The target is a Rieske (2Fe-2S) protein from an Actinomycetota bacterium, possibly a single domain of a longer chain. Rieske proteins use an iron-sulfur cluster to transfer electrons.

Target sequence: MTYVLGGLADFPLDKATSVKAGGTSYVVVRSSEAPDDVCVVVNKCPHAGLSLTKGPRGEYADGVITCPWHNSRFDVCTGENLDWTPGVAGIAVPRWSRKLIAMGKSPAPLEVVAVTIEDGKVVIDP

The starting design is a 75-residue minibinder: NEIRDFRVLVRAILRELRLLRRELREERREAPNGDGDDEFIRRLEEMIRMAARMYRFLRRELRRLEREARRRRRQ

The predicted pose of the binder on its target:
């Protein structure tokens, strides 16, 4: 099923925008370094399956999105995990306890969604 | 300091439980007739259960460490 998430102008530069299509929430990032393209991921942290954008202490900066719950960090374009469960709601935990906070989940990437830009519109076919 | 580490963890997980429960209430309010995101609600409920188990474990360990420290002072 093909969905149009919006036009490029709907996505502010250097910000993560959540958008829903077909019952699934996505995160769209448009970088000032490549303003005619976007990166799209499923809006779901691989640790606990919670939202990347809705929660107590999340952020996006410089291509990196931080999960608001356990503060795992990811490259938003490749999905690569850069740091795994270093905190709880922005409170850094002792290094030895990071595996405890991980709750038995091994590091895993975001679900990256293939995107095409068609006539200035962001199009996905998940 | 092991006791300090456990106090940080206990406080953080307790705060997380409060925030998870708040998020669950908000999600249920947005979908009063059951047409909301049932999978997201299920994930929140599971995370609450896991966080509650972790909280009880950490609190128990913290209490044990505190008792040990008190005994050493009295000897």
């Amino acid at each position: 099923m093909t969905y149009v998430l919006g036009g490029l102008a709907d996505f502010p530069l250097d910000k993560a925008t959540s958008v829903k299509a077909g019952g699934t929430s996505y995160v769209v990032v448009r970088s000032s370094e490549a303003p005619d393209d976007v990166c799209v991921v499923v809006n779901k942290c691989p640790h606990a399956g919670l939202s990347l954008t809705k929660g107590p202490r999340g952020e996006y900066a410089d291509g990196v999105i931080t999960c608001p719950w356990h503060n795992s960090r990811f490259d938003v374009c490749t999905g690569e995990n850069l740091d795994w469960t270093p905190g709880v709601a922005g409170i850094a935990v002792p290094r030895w306890s990071r595996k405890l906070i991980a709750m038995g989940k091994s590091p895993a990437p975001l679900e990256v969604v293939a995107v095409t830009i068609e006539d200035g519109k962001v199009v996905i076919d998940p | 300091n092991e006791i300090r580490d456990f106090r940080v963890l206990v406080r953080a997980i307790l705060r997380e439980l409060r925030l998870l429960r708040r998020e669950l209430r908000e999600e249920r309010r947005e979908a009063p007739n059951g047409d909301g995101d049932d999978e997201f609600i299920r994930r929140l409920e599971e995370m609450i259960r896991m966080a509650a188990r972790m909280y009880r474990f950490l609190r128990r360990e913290l209490r044990r460490l505190e008792r040990e420290a008190r005994r050493r002072r009295r000897q």

The site on the target is built mostly from loops. One stretch carries Lys44, Gly49, Leu50, Ser51, Lys54, Gly55 and Pro56, and another presents Trp69 and His70. A largely nonpolar run from Val88 to Pro94 leads into helical Trp96, Ser97, Leu100 and Ile101, followed by Met103. The binder meets this surface with two helices.

All structures and binding outcomes here are predictions, with no affinity measurements behind them. Mutations are always in the binder, and each variant is compared with the parent sequence, meaning the best design up to that point.

What does F6M do to the starting design? It is predicted to leave the stability of the complex about the same, so it is not kept. Phe6, on the binder's first helix, rests against the target's Trp96, and methionine does likewise. A flexible nonpolar chain seems able to stand in for the ring here.

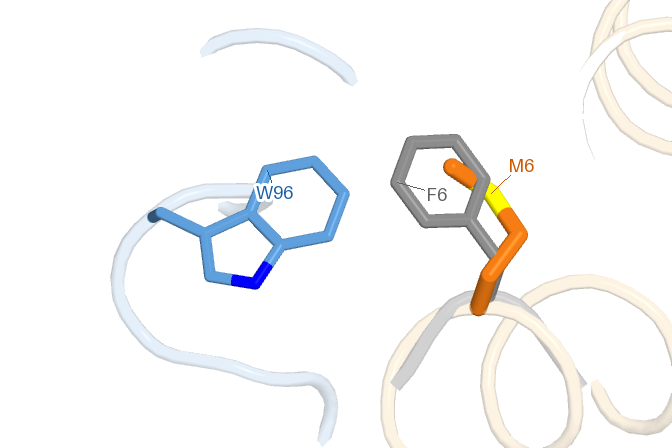
F6M beside the target's Trp96, with the old side chain in gray, the new one in orange and the target in blue. In every panel, a dashed line is a polar contact in that particular model; the text follows the consensus of the predictions, so the two can differ.

How does F40Y, on the second helix, fare? This mutation is predicted to stabilize the complex, and the variant becomes the parent sequence. Phenylalanine lies against the target's Leu50. Tyrosine preserves that contact, reaches Ser51 and forms a hydrogen bond to its backbone. The added hydroxyl probably anchors the ring, although contacts also shift elsewhere, including the loss of a salt bridge from the binder's Glu30 to the target's Lys54.

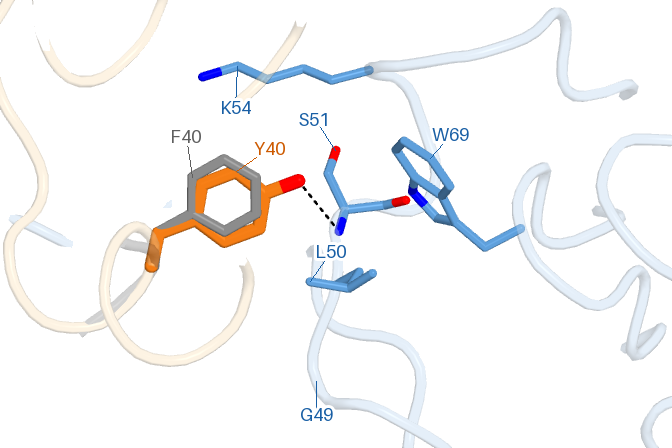
F40Y with target residues Gly49, Leu50, Ser51, Lys54 and Trp69.

What happens with M47Q? Predicted stability hardly moves, and Met47 stays. On the second helix, methionine touches the target's Leu50, His70 and Met103. Glutamine keeps Leu50, loses Met103 and hydrogen-bonds to His70, so the polar gain may offset the lost nonpolar contact.

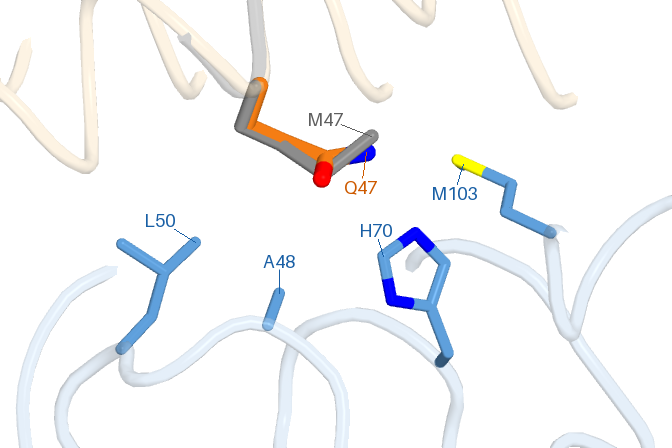
M47Q with target residues Ala48, Leu50, His70 and Met103.

What is the effect of F6L+I13L+E27D? The variant is predicted to be about as stable as the parent sequence and is set aside. On the first helix, Leu6 still meets the target's Trp96, and Asp27 retains the salt bridge that glutamate makes with Lys54. Leu13 only grazes the target's Val88, where isoleucine sits snugly. These substitutions conserve each side chain's character, which may explain the tolerance.

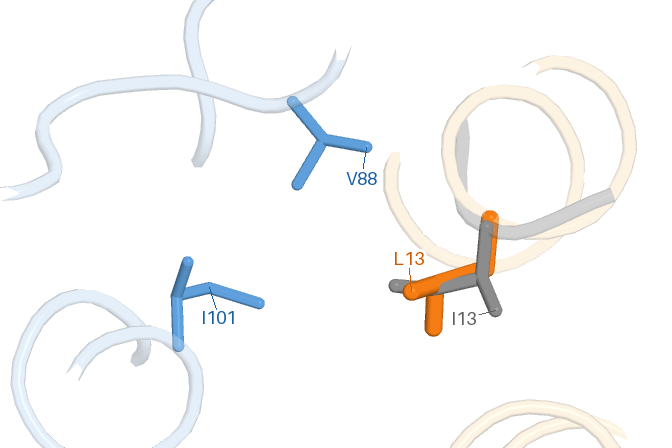
I13L with target residues Val88 and Ile101.

Where does F6Y+L19Y+E23D lead? Together these first-helix mutations are predicted to stabilize the complex, and all three enter the parent sequence. The binder's Tyr6 remains against the target's Trp96. Leu19 contacts the target's Pro56 and Trp69, and the broader tyrosine adds Gly55. Asp23 gives up glutamate's contact with the target's Lys54 but keeps Trp69 and a hydrogen bond to the Gly55 backbone. Fuller coverage of this loop is a plausible cause, though no single mutation can be credited.

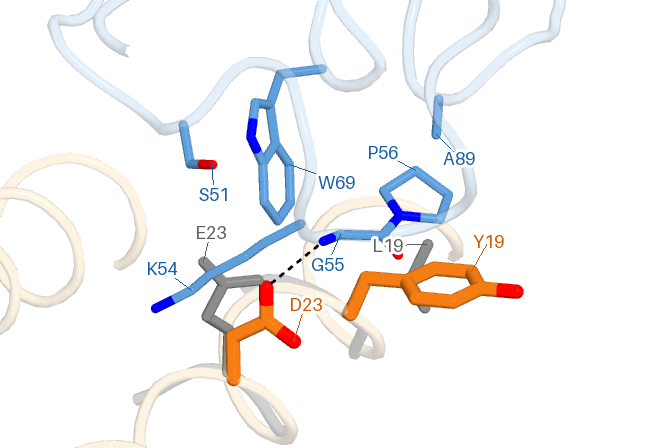
L19Y and E23D with target residues including Lys54, Gly55, Pro56 and Trp69.

What follows from Y19F? No appreciable change in stability is predicted, and tyrosine is retained. Phenylalanine covers the same target residues, Gly55, Pro56 and Trp69. This suggests that the ring makes the useful contacts at position 19 and the hydroxyl adds little.

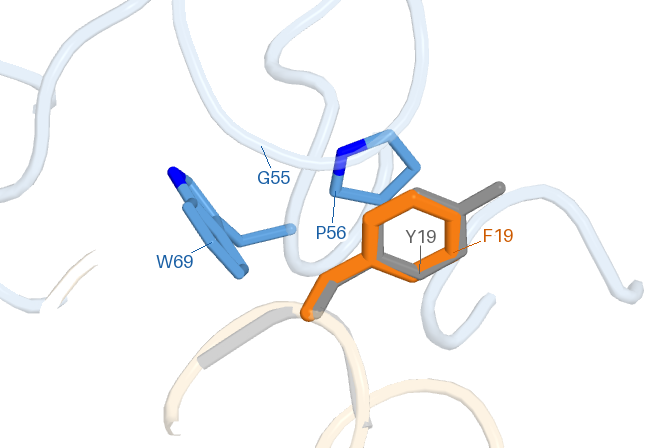
Y19F with target residues Gly55, Pro56 and Trp69.

How does the complex respond to A12G+E16L+L20K? These mutations are predicted to destabilize it greatly and are discarded. Ala12 nestles against the target's Val88 and Ile91, which glycine scarcely reaches. Leu16 touches more of the target than glutamate does, but cannot form its hydrogen bond to His70. Lys20 still lies on the target's Trp69, now bringing a charge. The lost bond and glycine's poor helix propensity could both contribute, and the extra nonpolar contacts do not compensate.

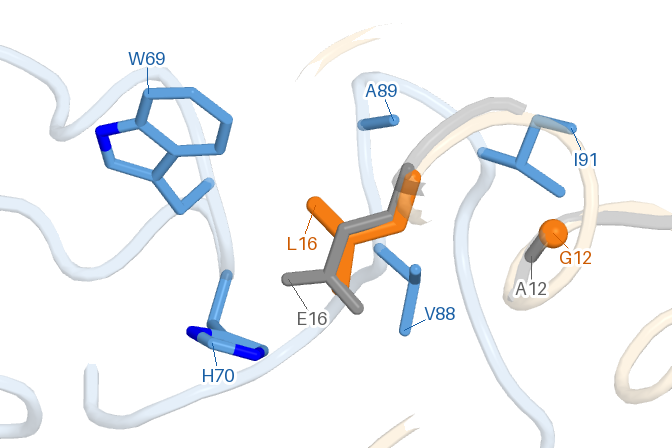
A12G and E16L with target residues Trp69, His70, Val88, Ala89 and Ile91.

What comes of L9N+E27D+M47Y? The combination is predicted to destabilize the complex, so the parent sequence stands. Leu9, on the first helix, fits among the target's Val93, Pro94, Trp96 and Ser97, whereas asparagine offers only a hydrogen bond to Ser97. Asp27 maintains the salt bridge to the target's Lys54. Tyr47 keeps methionine's partners, adding the target's Ala48 and a hydrogen bond to His70. Lost packing at position 9 is the likeliest cause, though the bulk of Tyr47 cannot be excluded.

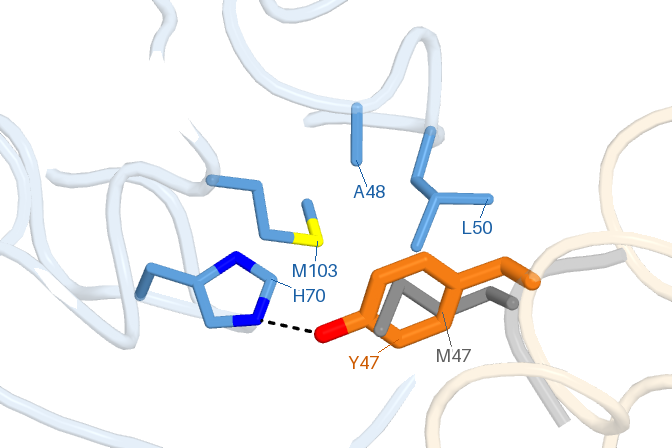
M47Y with target residues Ala48, Leu50, His70 and Met103.

What does R43A change? In predicted stability, very little, and the mutation is not adopted. Arg43, on the second helix, hydrogen-bonds to the backbone of the target's Gly49 but sits close to the like-charged Lys44. Alanine removes both the bond and the unfavorable pairing, and the binder's Glu39 gains a salt bridge to that lysine. These effects may roughly cancel.

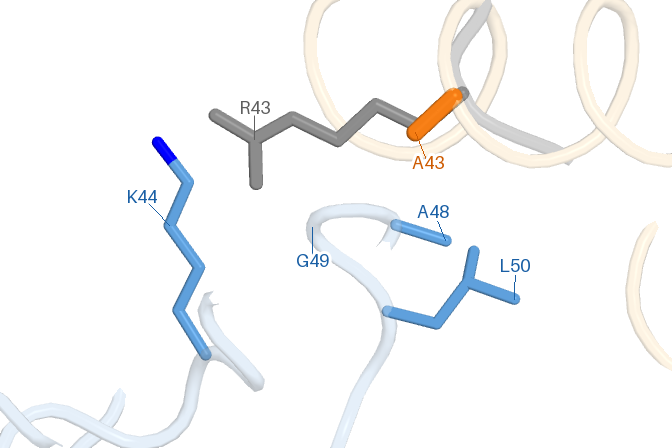
R43A with target residues Lys44, Ala48, Gly49 and Leu50.

How does R15L compare with the parent sequence? The two are predicted to form similarly stable complexes, so arginine remains. From the first helix, Arg15 touches the target's Ala89 and Ile91 and hydrogen-bonds to the Ala89 backbone. Leucine keeps only the packing against Ala89, suggesting that this hydrogen bond is dispensable.

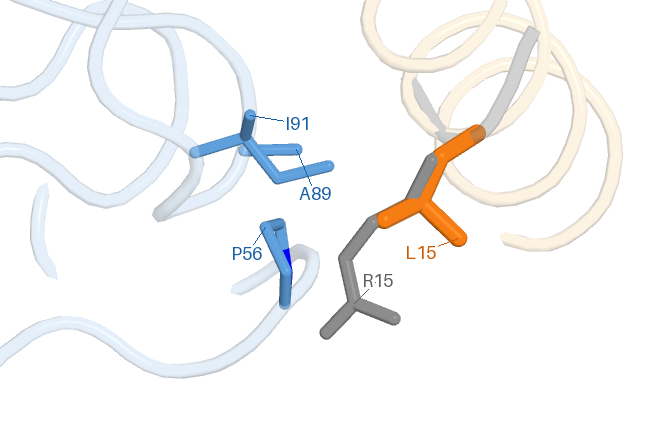
R15L with target residues Pro56, Ala89 and Ile91.

What about L9R+E16A+D35Q? This variant is predicted to destabilize the complex severely and is dropped. Of leucine's target partners, Arg9 retains only Ser97, bringing a charge to a mostly nonpolar patch. Ala16 loses the hydrogen bond to the target's His70 and makes only faint contacts. Position 35, in a binder loop, has no lasting contact before or after. The first two mutations are therefore the probable causes, in unknown proportions.

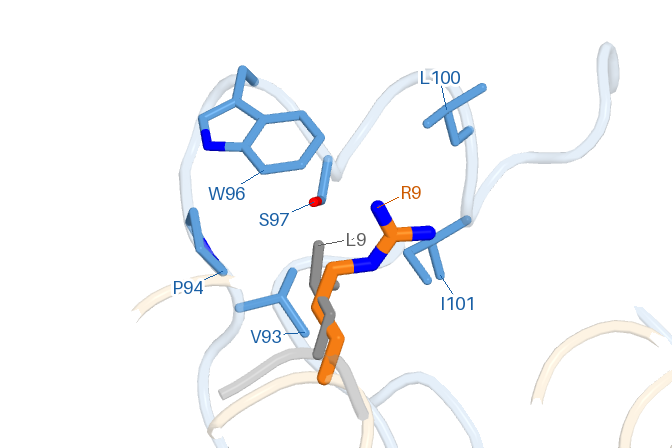
L9R with target residues Val93, Pro94, Trp96, Ser97, Leu100 and Ile101.

What results from L44E? The prediction is essentially unchanged stability, and the parent sequence is kept. The binder's Leu44, on the second helix, leans on the target's Leu50, which glutamate merely brushes. That contact seems to matter little, perhaps because the binder's Tyr40 and Met47 also cover Leu50.

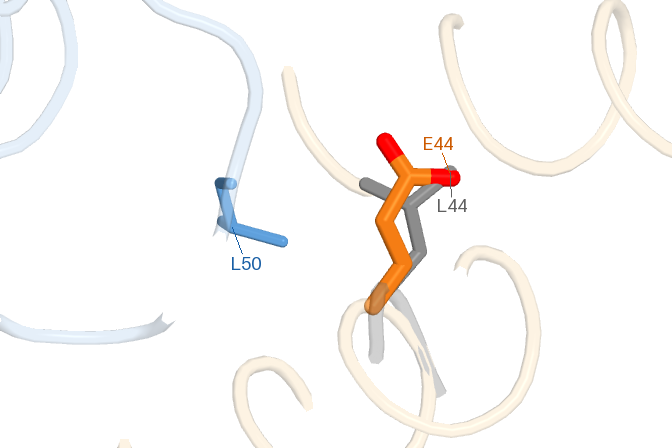
L44E beside the target's Leu50.

How does L9F+A12E+R15L turn out? It is predicted to destabilize the complex by a wide margin and goes no further. Compared with leucine, Phe9 loses the target's Pro94 and gains Ile101. Glu12 still contacts the target's Val88 and Ile91, but puts a larger, charged group against them. Leu15 loses the hydrogen bond to the target's Ala89. Since R15L alone is tolerated, crowding at position 9 or 12, or the poorly placed charge, is a more likely explanation.

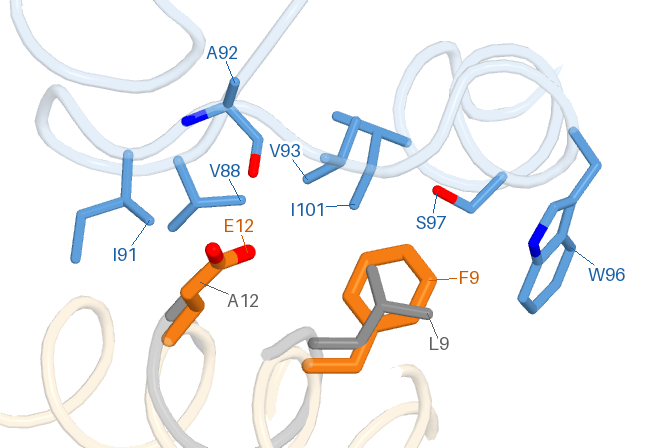
L9F and A12E with target residues including Val88, Ile91, Val93, Trp96 and Ile101.

What is the outcome of R11K? It is predicted to neither stabilize nor destabilize the complex appreciably, and it is not carried forward. Arg11, on the first helix, just skims the target's Ile91, while lysine settles against it. The charge is conserved, and the added contact appears too minor to matter.

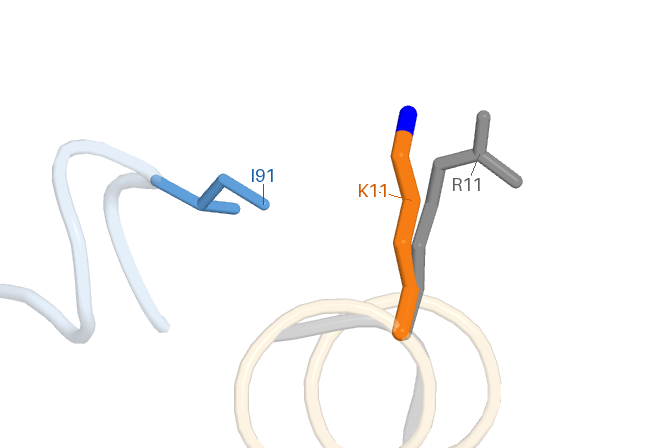
R11K beside the target's Ile91.

What does V8W+Y19L+R43G bring? The set is predicted to destabilize the complex sharply, leaving the parent sequence in place. Val8 lightly touches the target's Ile91, Ala92 and Pro94. Tryptophan presses on Ile91, while the binder's Ala12, Ile13 and Arg15 each lose a contact, as though the bulky ring displaced the first helix. Leu19 gives up the target's Gly55, and Gly43 loses the hydrogen bond to Gly49. Alanine is tolerated at position 43, but glycine may loosen the helix. Any of the three could contribute.

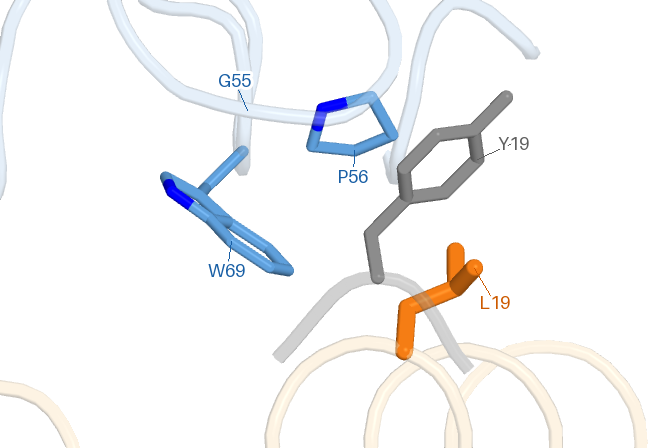
Y19L with target residues Gly55, Pro56 and Trp69.

How does D5G+R43V+L44K perform? It is predicted to destabilize the complex strongly and is not taken up. Asp5, early in the first helix, lies against the target's Pro94 and Trp96 and hydrogen-bonds to Trp96. Glycine loses the bond and most of the contact. Val43 touches the target's Gly49 and Leu50 without arginine's hydrogen bond, and Lys44 hardly reaches Leu50. Tolerance of R43A and L44E points toward D5G, but valine suits helices less well than alanine, and lysine reverses glutamate's charge, so the cause remains uncertain.

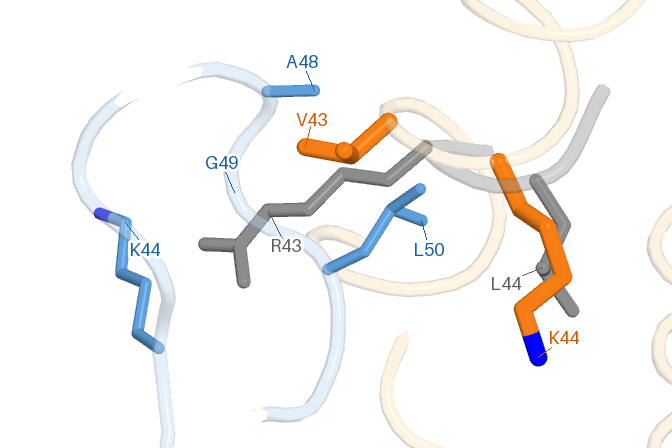
R43V and L44K with target residues Lys44, Ala48, Gly49 and Leu50.

What happens with D5F+L20I+M50V? These mutations are predicted to destabilize the complex, and none is kept. Phe5 holds on to the target's Pro94 but loses both the packing and the hydrogen bond with Trp96. Ile20 still meets the target's Trp69, and Val50, on the second helix, still meets Met103. The Trp96 loss is the clearest change, although two new beta-branched side chains could also strain the helices.

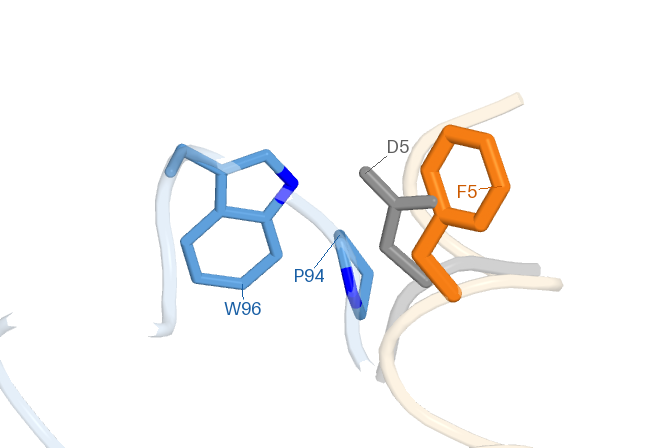
D5F with target residues Pro94 and Trp96.

What effect does A12P have? It is predicted to destabilize the complex, so alanine stays. Proline touches the same target residues, Val88 and Ile91, yet the binder's Asp5 loses its contacts with Pro94 and Trp96, including the hydrogen bond. Proline lacks the backbone NH that a helix uses, so it probably distorts the first helix and shifts its start.

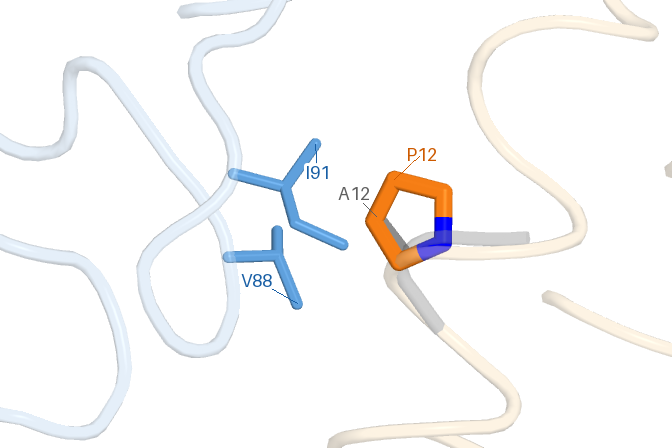
A12P with target residues Val88 and Ile91.

How does I13M fare? Stability is predicted to stay about level, and isoleucine is retained. Both side chains rest on the target's Val88. Together with the earlier variant containing Leu13, this suggests that position 13 accepts several nonpolar shapes.

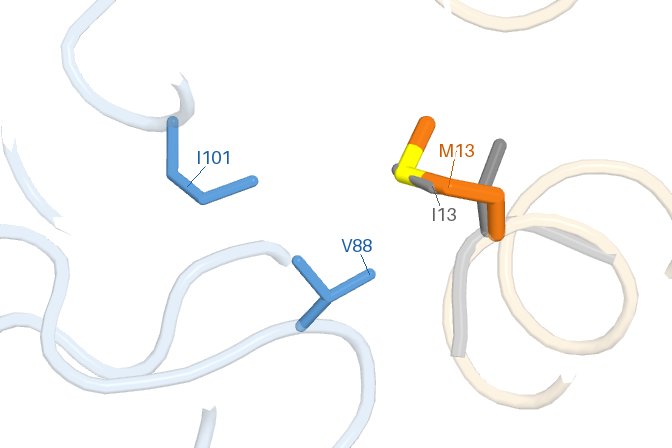
I13M with target residues Val88 and Ile101.

The best design overall carries F6Y+L19Y+E23D+F40Y. It is predicted to form a more stable complex than the starting design, and its interface is modelled with confidence.

Final sequence: NEIRDYRVLVRAILRELRYLRRDLREERREAPNGDGDDEYIRRLEEMIRMAARMYRFLRRELRRLEREARRRRRQ

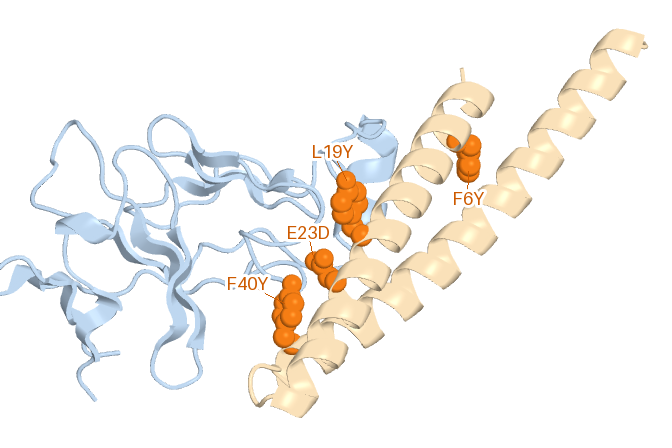
The final complex, with the target in pale blue, the binder in pale orange and the side chains that differ from the start as orange spheres.

For this target, the predictions favor an unbroken first helix with closely fitting side chains. These are Asp5 hydrogen-bonded to the target's Trp96, Leu9 in the patch around Val93 and Pro94, a small Ala12 against Val88 and Ile91, and Glu16 hydrogen-bonded to His70. Every variant that alters one of these four binder positions is predicted to destabilize the complex, though only A12P does so as a single mutation.

The predictions also favor an aromatic ring at binder position 19, over the target's Gly55, Pro56 and Trp69, in a design that also has Tyr6 and Asp23. On the second helix, the best-isolated gain comes from Tyr40, which covers the target's Leu50 and hydrogen-bonds to the Ser51 backbone. Binder positions 6, 11, 13, 15, 27, 43, 44 and 47 each accept at least one substitution with little predicted effect.

The changes to avoid are proline at position 12 and, on the less certain evidence of combined mutations, glycine in the helices, polar or bulky replacements at positions 9 and 12, tryptophan at position 8, and loss of the hydrogen bonds made by the binder's Asp5 and Glu16.